# Fitting a minibinder to a mixed surface on flavin reductase

This site on a Streptomyces flavin reductase posed a problem of mixed chemistry. Arginines and an aspartate lay among aromatic rings, prolines and exposed backbone, so a partner had to accommodate charge, hydrogen bonding and nonpolar surface within a small area. All structures and binding effects described here were predicted by computation, and none was measured in a laboratory.

Target sequence: MTVHTDTDAPPLTAEAFRSVFRHHAAGVAVVTAHAGRPAGFTATSLSSVAAAPPTLSFSMSTASSSWPVFREASHVGVHILAESQRDLAATFAAGGPDRFAAPTRWRRGPHGVPVLDGVLAWLVCRVEAAVPAGEHRLIVARALTVEPPSGGRPLLYHDRAYARLSEG

Starting binder, 75 residues: NKKKKTAEYEVTTIEAVKGKDGKIITLTKSMRIKVEADNKEEYEKLFEKADKIADEFLKEAEEELKKELEELLKQ

Predicted starting complex, target first:
């Protein structure tokens, strides 16, 4: 009788892990917060957790320049980007202090949360948990306010590139 | 001349209440902010000042609108 255990296998490399996830297409979101200053970042980890109560999650690195704001913020804004908003996604993916300068169009909305104009939909959420996952945090939040979708097609991310749905 | 560095954004609070008759009353307060500076250092200082003004506006406006809605509900 032969028994195999997982402890005999070589550790999974970060490269191998990333290679698998290049095949996992994702929607592109921007998450915002305000605590002493506005902050935001582009996320491909947004997930719907439950409809009742309305709950979502996303992850972020604690090495992010935005983490000091998100650590202190009680509320976040979650924005589903339209296919035409590649430049907005790039702005919030890049490092730098100027994400909220022109040409970014935004306002301070419910609970003082920065809300970005022209997105497919946005939610303002109350943060309920920040679960440690190595150097990342999995943020769990309860949606409080929604702006109903205005129609349109989403911005996607696949195989390390922005993408869009085909016509159909 | 050099392009100026700018930010322009609205700061808005909205409060709503449903009256005894089922009708919805909404009250809105808004402020529009424009920051304009000749260079990045000046821009960051002005943006920070404007953001603090926005924080004070939101706090004061939320308190005022809630009081106004509470008075409307008593009537």
């Amino acid at each position: 009788m032969t028994v195999h255990t997982d402890t005999d296998a070589p550790p999974l490399t970060a490269e191998a892990f990333r290679s698998v996830f290049r095949h996992h297409a994702a929607g592109v979101a921007v998450v915002t917060a305000h605590a002493g200053r506005p902050a935001g970042f582009t996320a491909t980890s947004l997930s719907s957790v439950a409809a009742a109560p309305p709950t979502l999650s996303f992850s972020m690195s604690t090495a992010s320049s935005s983490w000091p704001v998100f650590r202190e913020a009680s509320h976040v804004g979650v924005h589903i980007l339209a296919e035409s908003q590649r430049d907005l996604a790039a702005t919030f993916a890049a490092g730098g202090p100027d994400r909220f300068a022109a040409p970014t169009r935004w306002r301070r909305g419910p609970h003082g949360v920065p809300v970005l104009d022209g997105v497919l939909a946005w939610l303002v959420c109350r943060v309920e948990a920040a679960v440690p996952a190595g150097e990342h945090r999995l943020i769990v939040a309860r949606a409080l306010t929604v702006e109903p979708p205005s129609g349109g097609r989403p911005l996607l991310y696949h195989d390390r590139a922005y993408a869009r749905l085909s016509e159909g | 001349n050099k392009k100026k560095k700018t930010a322009e954004y609205e700061v808005t609070t909205i409060e709503a209440v449903k009256g005894k008759d089922g009708k919805i009353i909404t009250l809105t307060k808004s402020m529009r902010i424009k920051v304009e500076a000749d260079n990045k250092e000046e821009y960051e200082k002005l943006f920070e000042k404007a953001d603090k003004i926005a924080d004070e506006f939101l706090k004061e406006a939320e308190e005022e609108l809630k009081k106004e809605l509470e008075e409307l509900l008593k009537q």

The binder met the target with its first strand and its helix. The strand ran beside target A102 and R108, while the helix faced target H34, P38, W106, R108 and a loop containing P97 and D98. Each design was made from the running best and compared with it.

## 1. E44V

In the binder's helix, E44 sat close to the like charge of target D98. Swapping it for valine was predicted to stabilize the complex, and this design became the running best.

V44 rested against target P97. Binder Y43 gained contact with target D98 and a hydrogen bond to the backbone of target A101, while binder K5 kept its salt bridge to D98 but lost its packing there. Replacing a repelled carboxylate with a small nonpolar group probably let the helix settle against the loop.

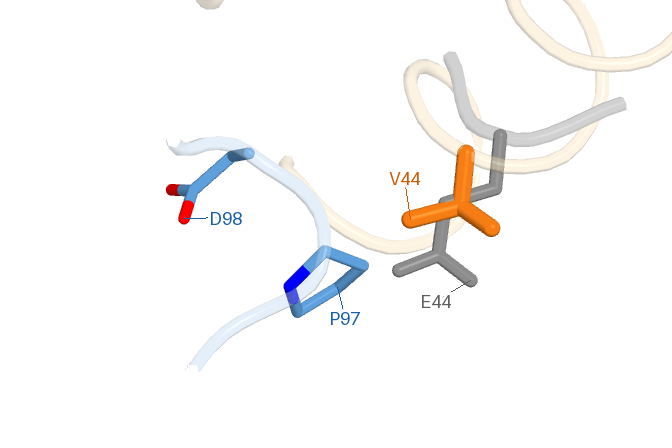
E44V beside target P97 and D98, with the old side chain in gray, the new one in orange and target residues in blue. Only one of the repeated predictions is pictured each time, with dashes for its possible hydrogen bonds; the description keeps to bonds found in a majority of the models.

## 2. E10D+F47L

Binder E10, in the first strand, formed a backbone hydrogen bond with target R108, and F47, in the helix, lay against target P38 and W106. Shortening both was predicted to impair binding severely, so the swaps were dropped.

No reliable bound arrangement emerged. Leucine may have underfilled the ring's space, and aspartate generally suits strands poorly, but the two effects could not be separated.

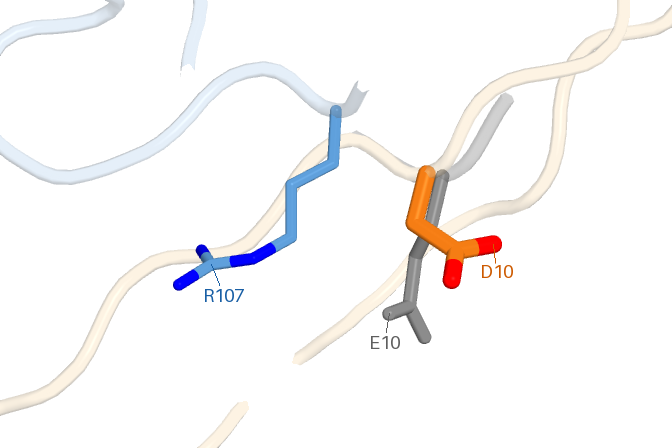
E10D with target R107.

## 3. V11E+D51N

Binder strand residue V11 leaned on target R108. From the helix, D51 formed a salt bridge with that arginine and both touched and hydrogen-bonded to target H34. The double swap was computed to be highly unfavorable and was not kept.

The model could not place the binder with confidence. Asparagine removed the charge needed for the salt bridge, while glutamate put a charge at a nonpolar contact, and either might have been responsible.

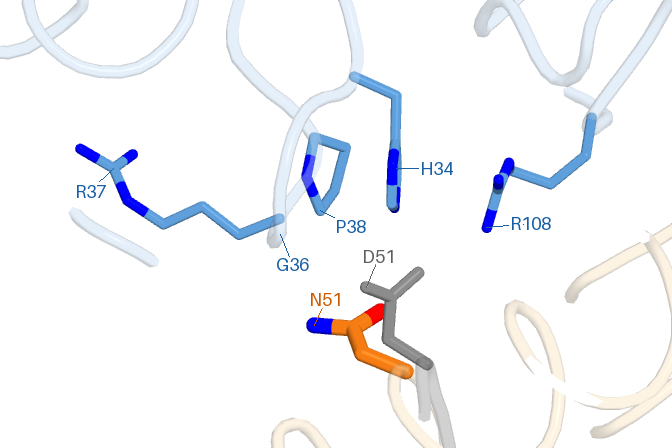
D51N laid onto the earlier design's pose, with target H34, P38 and R108.

## 4. V11E

Here the binder's V11, which lay against target R108, became glutamate with no accompanying swap. This was predicted to be very damaging, and valine stayed.

Again there was no dependable pose. An acid near arginine can look attractive, but R108 already paired with binder D51 and D55, and valine probably supplied nonpolar cover for its hydrocarbon stem. Since V11E sufficed for a large predicted loss, the previous design revealed little about D51N.

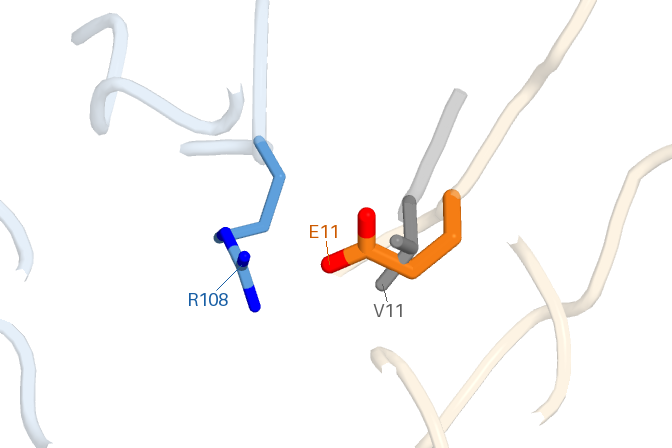
V11E next to target R108.

## 5. A7S+T12E

Both swaps fell in the binder's first strand. A7 only grazed target F100, A101 and A102, and T12 made a backbone hydrogen bond with target R108. The pair was predicted to improve binding and was carried into the running best.

S7 hydrogen-bonded to target W106 and to the backbone of target F100. E12 preserved the backbone bond and added a salt bridge with target R107. Each plausibly helped by reaching a nearby polar partner, although neither was tested alone.

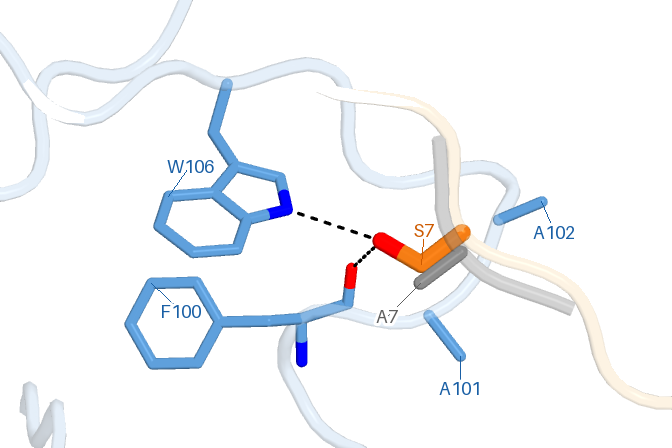
A7S among target F100, A101, A102 and W106.

## 6. K40F+D51E

On the binder's helix, K40 touched target P97 and D98, while D51 engaged target H34 and R108. These swaps were predicted to destabilize the complex greatly and were discarded.

F40 touched only P97. E51 retained the hydrogen bond and salt bridge but no longer nestled against H34. Elsewhere, binder S7 lost its bond to target W106, Y43 its bond to target A101, and V44 its contact with target P97. The longer acid, the bulky ring or both may have shifted the helix.

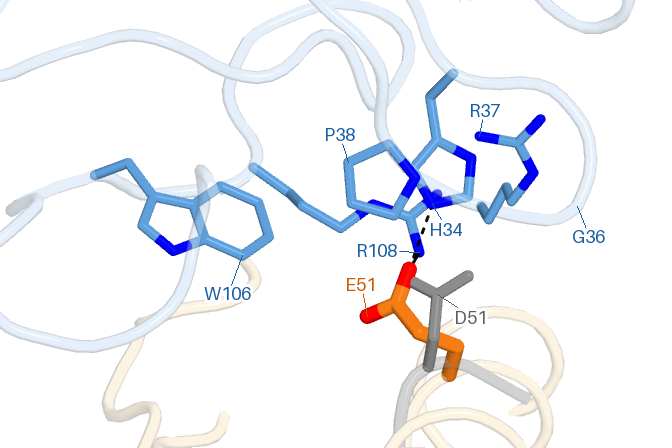
D51E with target H34, P38, W106 and R108.

## 7. E10K+T13A

Binder E10 bonded to target R108 through its backbone, and T13, farther along the strand, had no lasting contact with the target. The combination was computed to be favorable, making it the new running best.

K10 kept the same backbone bond, and A13 remained out of steady contact. The contacts therefore did not explain the gain, and neither swap could be credited individually.

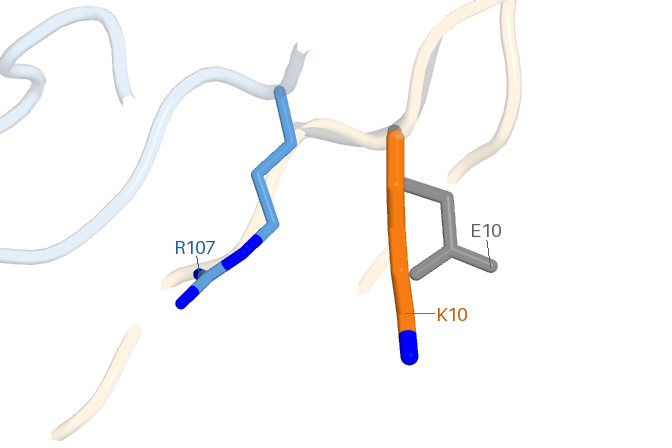
E10K near target R107.

## 8. I24L+E63K

Neither I24, in the binder's second strand, nor E63, in its helix, touched the target consistently. The swaps were predicted to be tolerated, with essentially no change in binding, and the running best was retained.

L24 and K63 also stayed clear of the target, which probably explained why even a charge reversal mattered so little.

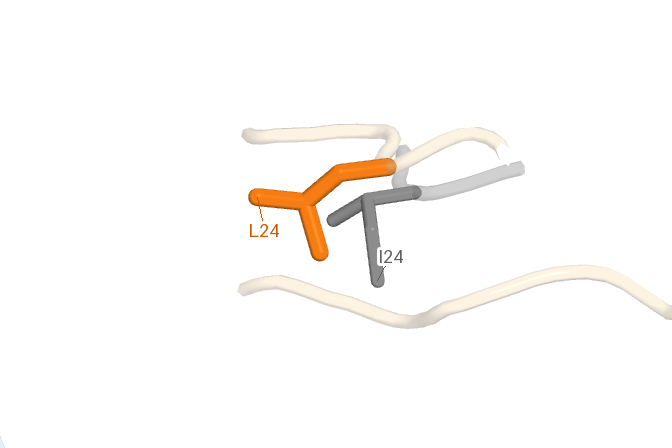
I24L, with no target residue close enough to be drawn.

## 9. E12A+D55E

Binder E12 held a salt bridge with target R107 and a backbone bond with target R108, while helix residue D55 paired with the charge of R108. A large destabilization of the complex was predicted for this design, which was set aside.

No trustworthy pose was found. Alanine could not reproduce the R107 salt bridge, and the extra methylene at position 55 may have misplaced its carboxylate. Earlier designs had docked with threonine at position 12, so losing that bridge was probably not the whole explanation.

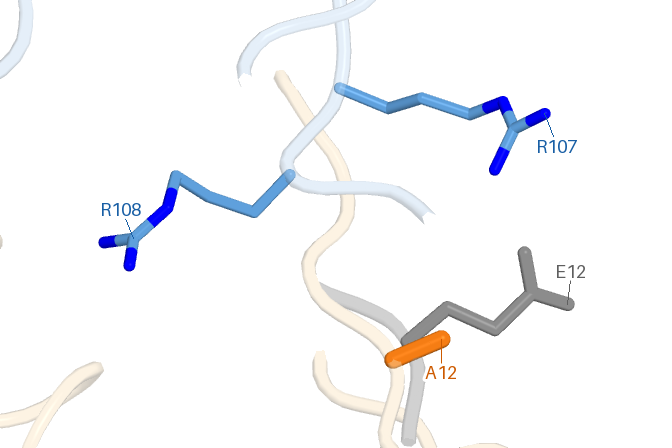
E12A laid onto the earlier design's pose, with target R107 and R108.

## 10. T6W

In the binder's first strand, T6 made a backbone hydrogen bond with target A102. Tryptophan was computed to be about neutral and was not adopted.

W6 kept the bond and added packing against A102. The position evidently had room for a large ring, but its useful interaction seemed to come from the backbone.

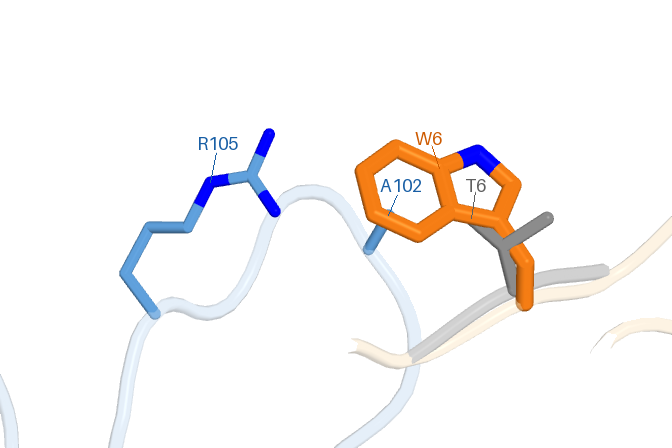
T6W with target A102 and R105.

## 11. Y9F+L58V

Binder strand residue Y9 lay against target W106 and R108, and helix residue L58 just brushed target R108 and G112. Trimming both was predicted to impair binding sharply, leaving the running best unchanged.

F9 kept the same partners, while V58 had no steady target contact. These small differences hardly accounted for so large a loss. The tyrosine hydroxyl may have mattered, or valine, a poorer helix former than leucine, may have disturbed the binder's fold.

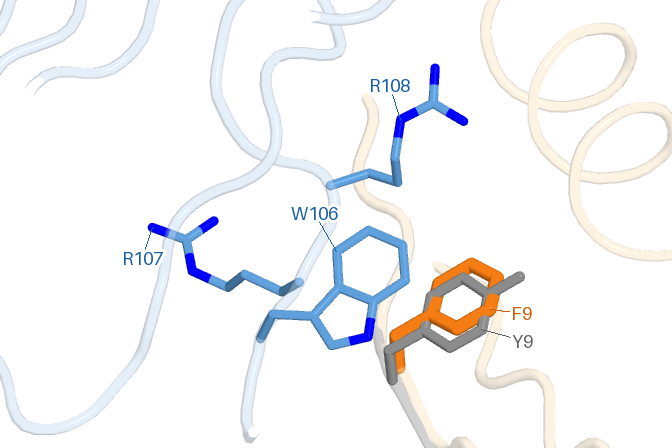
Y9F with target W106, R107 and R108.

## 12. S7W+K10E

The binder's S7 hydrogen-bonded to target W106 and the F100 backbone, and K10 shared a backbone bond with target R108. This design was computed to be strongly unfavorable and went no further.

Its placement on the target was uncertain. Glutamate at position 10 had been compatible with docking in earlier designs, so suspicion fell mainly on tryptophan, which removed the hydroxyl and probably crowded a space suited to alanine or serine.

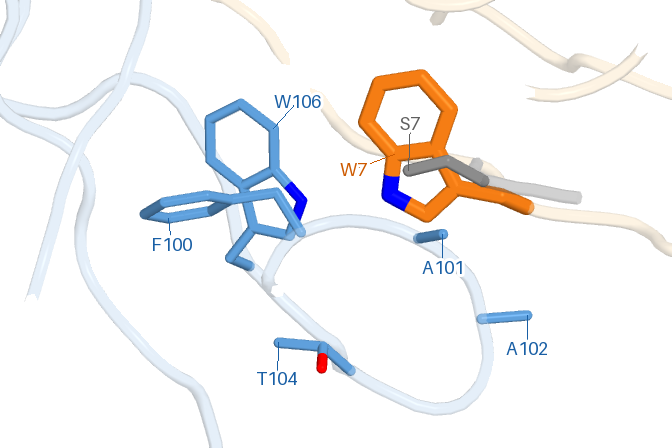
S7W among target F100, A101, A102 and W106.

## 13. V11Y+F47Y

Binder V11 rested on target R108, and F47 by now contacted target F100 as well as P38 and W106. Tyrosine at both positions was predicted to be severely damaging, and neither swap was kept.

The complex could not be modelled confidently. A ring may have been too large at position 11, or the added hydroxyl at position 47 may have lacked room in its largely nonpolar surroundings.

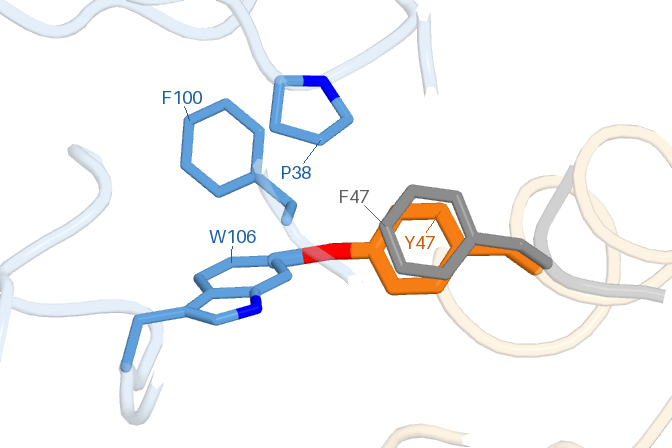
F47Y with target P38, F100 and W106.

## 14. F47L+D51I

One helical turn apart, binder F47 sat against target P38, F100 and W106, and D51 bonded to target H34 and R108. Making both aliphatic was predicted to destabilize the complex heavily, so the originals remained.

No convincing pose resulted. Isoleucine could make neither of aspartate's polar interactions, and leucine lacked the broad aromatic face. F47L had also appeared in design 2, but again its own effect was not isolated.

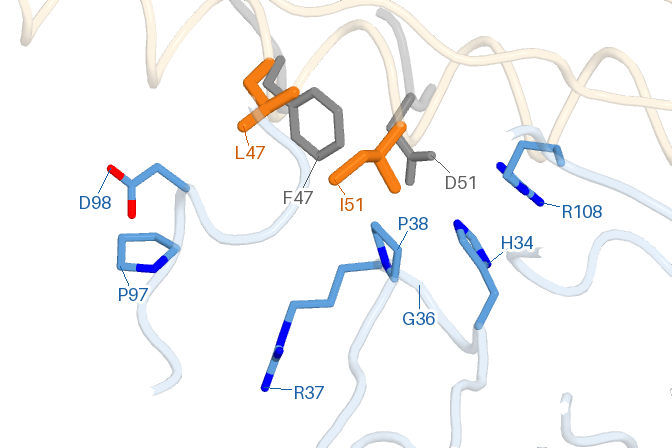
F47L+D51I laid onto the earlier design's pose, with target H34, P38, P97 and R108.

## 15. K5R+D51Y

Binder K5, in the first strand, formed a salt bridge with target D98, while D51 was bonded to target H34 and R108. Binding was predicted to be greatly impaired, and the pair was rejected.

R5 kept the bridge and added packing against D98. Y51 hydrogen-bonded to H34 and R108 and spread across those residues and target G36, R37 and P38, but made no salt bridge. Meanwhile, binder S7 lost its bond to target W106, and E12 lost both its bridge to target R107 and its backbone bond to R108. The ring may have gained local contact at the cost of displacing the strand, although K5R could have contributed.

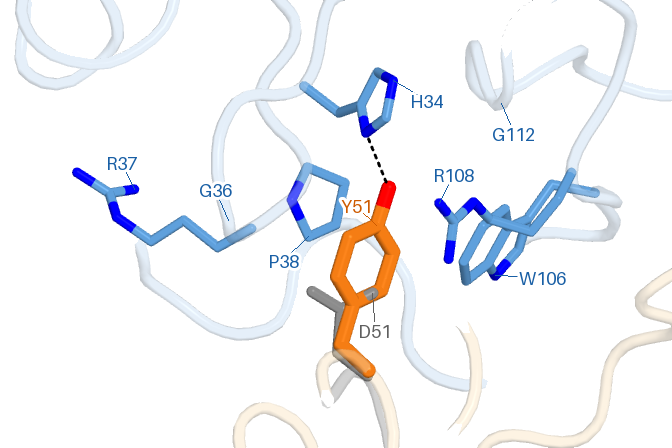
D51Y with target H34, G36, R37, P38 and R108.

## 16. D51F+L58V

In the binder's helix, D51 linked target H34 and R108, and L58 lightly touched target R108 and G112. The swaps were computed to be very unfavorable and were not carried forward.

The binder had no well-defined position on the target. Phenylalanine offered bulk without charge or a hydrogen-bonding group, a likely mismatch here. However, L58V had also accompanied a large predicted loss in design 11, so the cause stayed ambiguous.

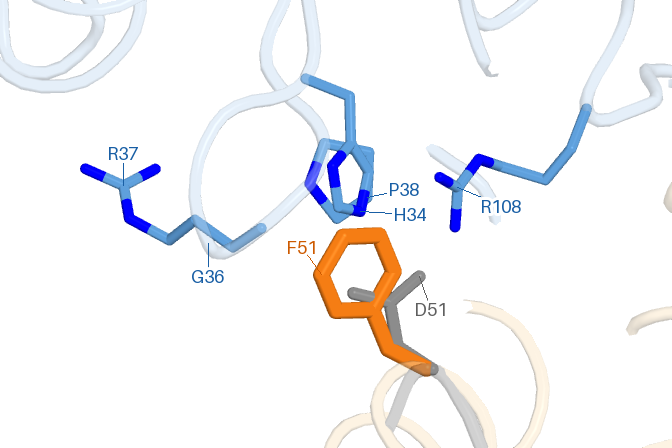
D51F laid onto the earlier design's pose, with target H34, P38 and R108.

## What the predictions favored

The overall best was design 7, which carried A7S+E10K+T12E+T13A+E44V. It had a confidently modelled interface and was predicted to bind far better than the starting binder.

Final binder: NKKKKTSEYKVEAIEAVKGKDGKIITLTKSMRIKVEADNKEEYVKLFEKADKIADEFLKEAEEELKKELEELLKQ

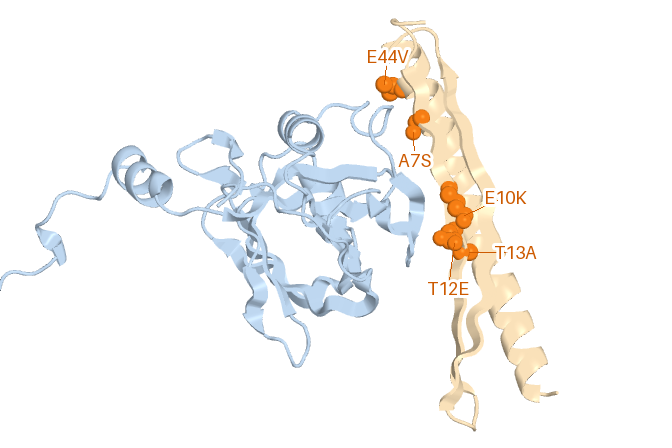
The whole final complex, with the target in pale blue, the binder in pale orange and the side chains that differ from the start as orange spheres.

Along the binder's strand, the predictions favored backbone hydrogen bonds from position 6 to target A102 and from positions 10 and 12 to target R108. The preferred side chains were a small hydroxyl at 7 for target F100 and W106, tyrosine at 9 against W106 and R108, and compact, nonpolar valine at 11. Binder K5 and E12 supplied opposite charges for target D98 and R107.

On the binder's helix, they favored valine at 44 beside K40 and Y43 at the target's P97 loop, phenylalanine at 47 against target P38, F100 and W106, and short acids at 51 and 55 for target R108, with D51 also bonding to target H34.

The clearest things to avoid, each tested alone, were glutamate at binder position 44, near target D98, and glutamate at position 11. Bulk at 7 and replacements at 47, 51 or 58 also accompanied large predicted losses, though always alongside another swap. Extra contact alone brought no predicted gain at position 6, and the best design was one that matched the target's charges while keeping its strand paired.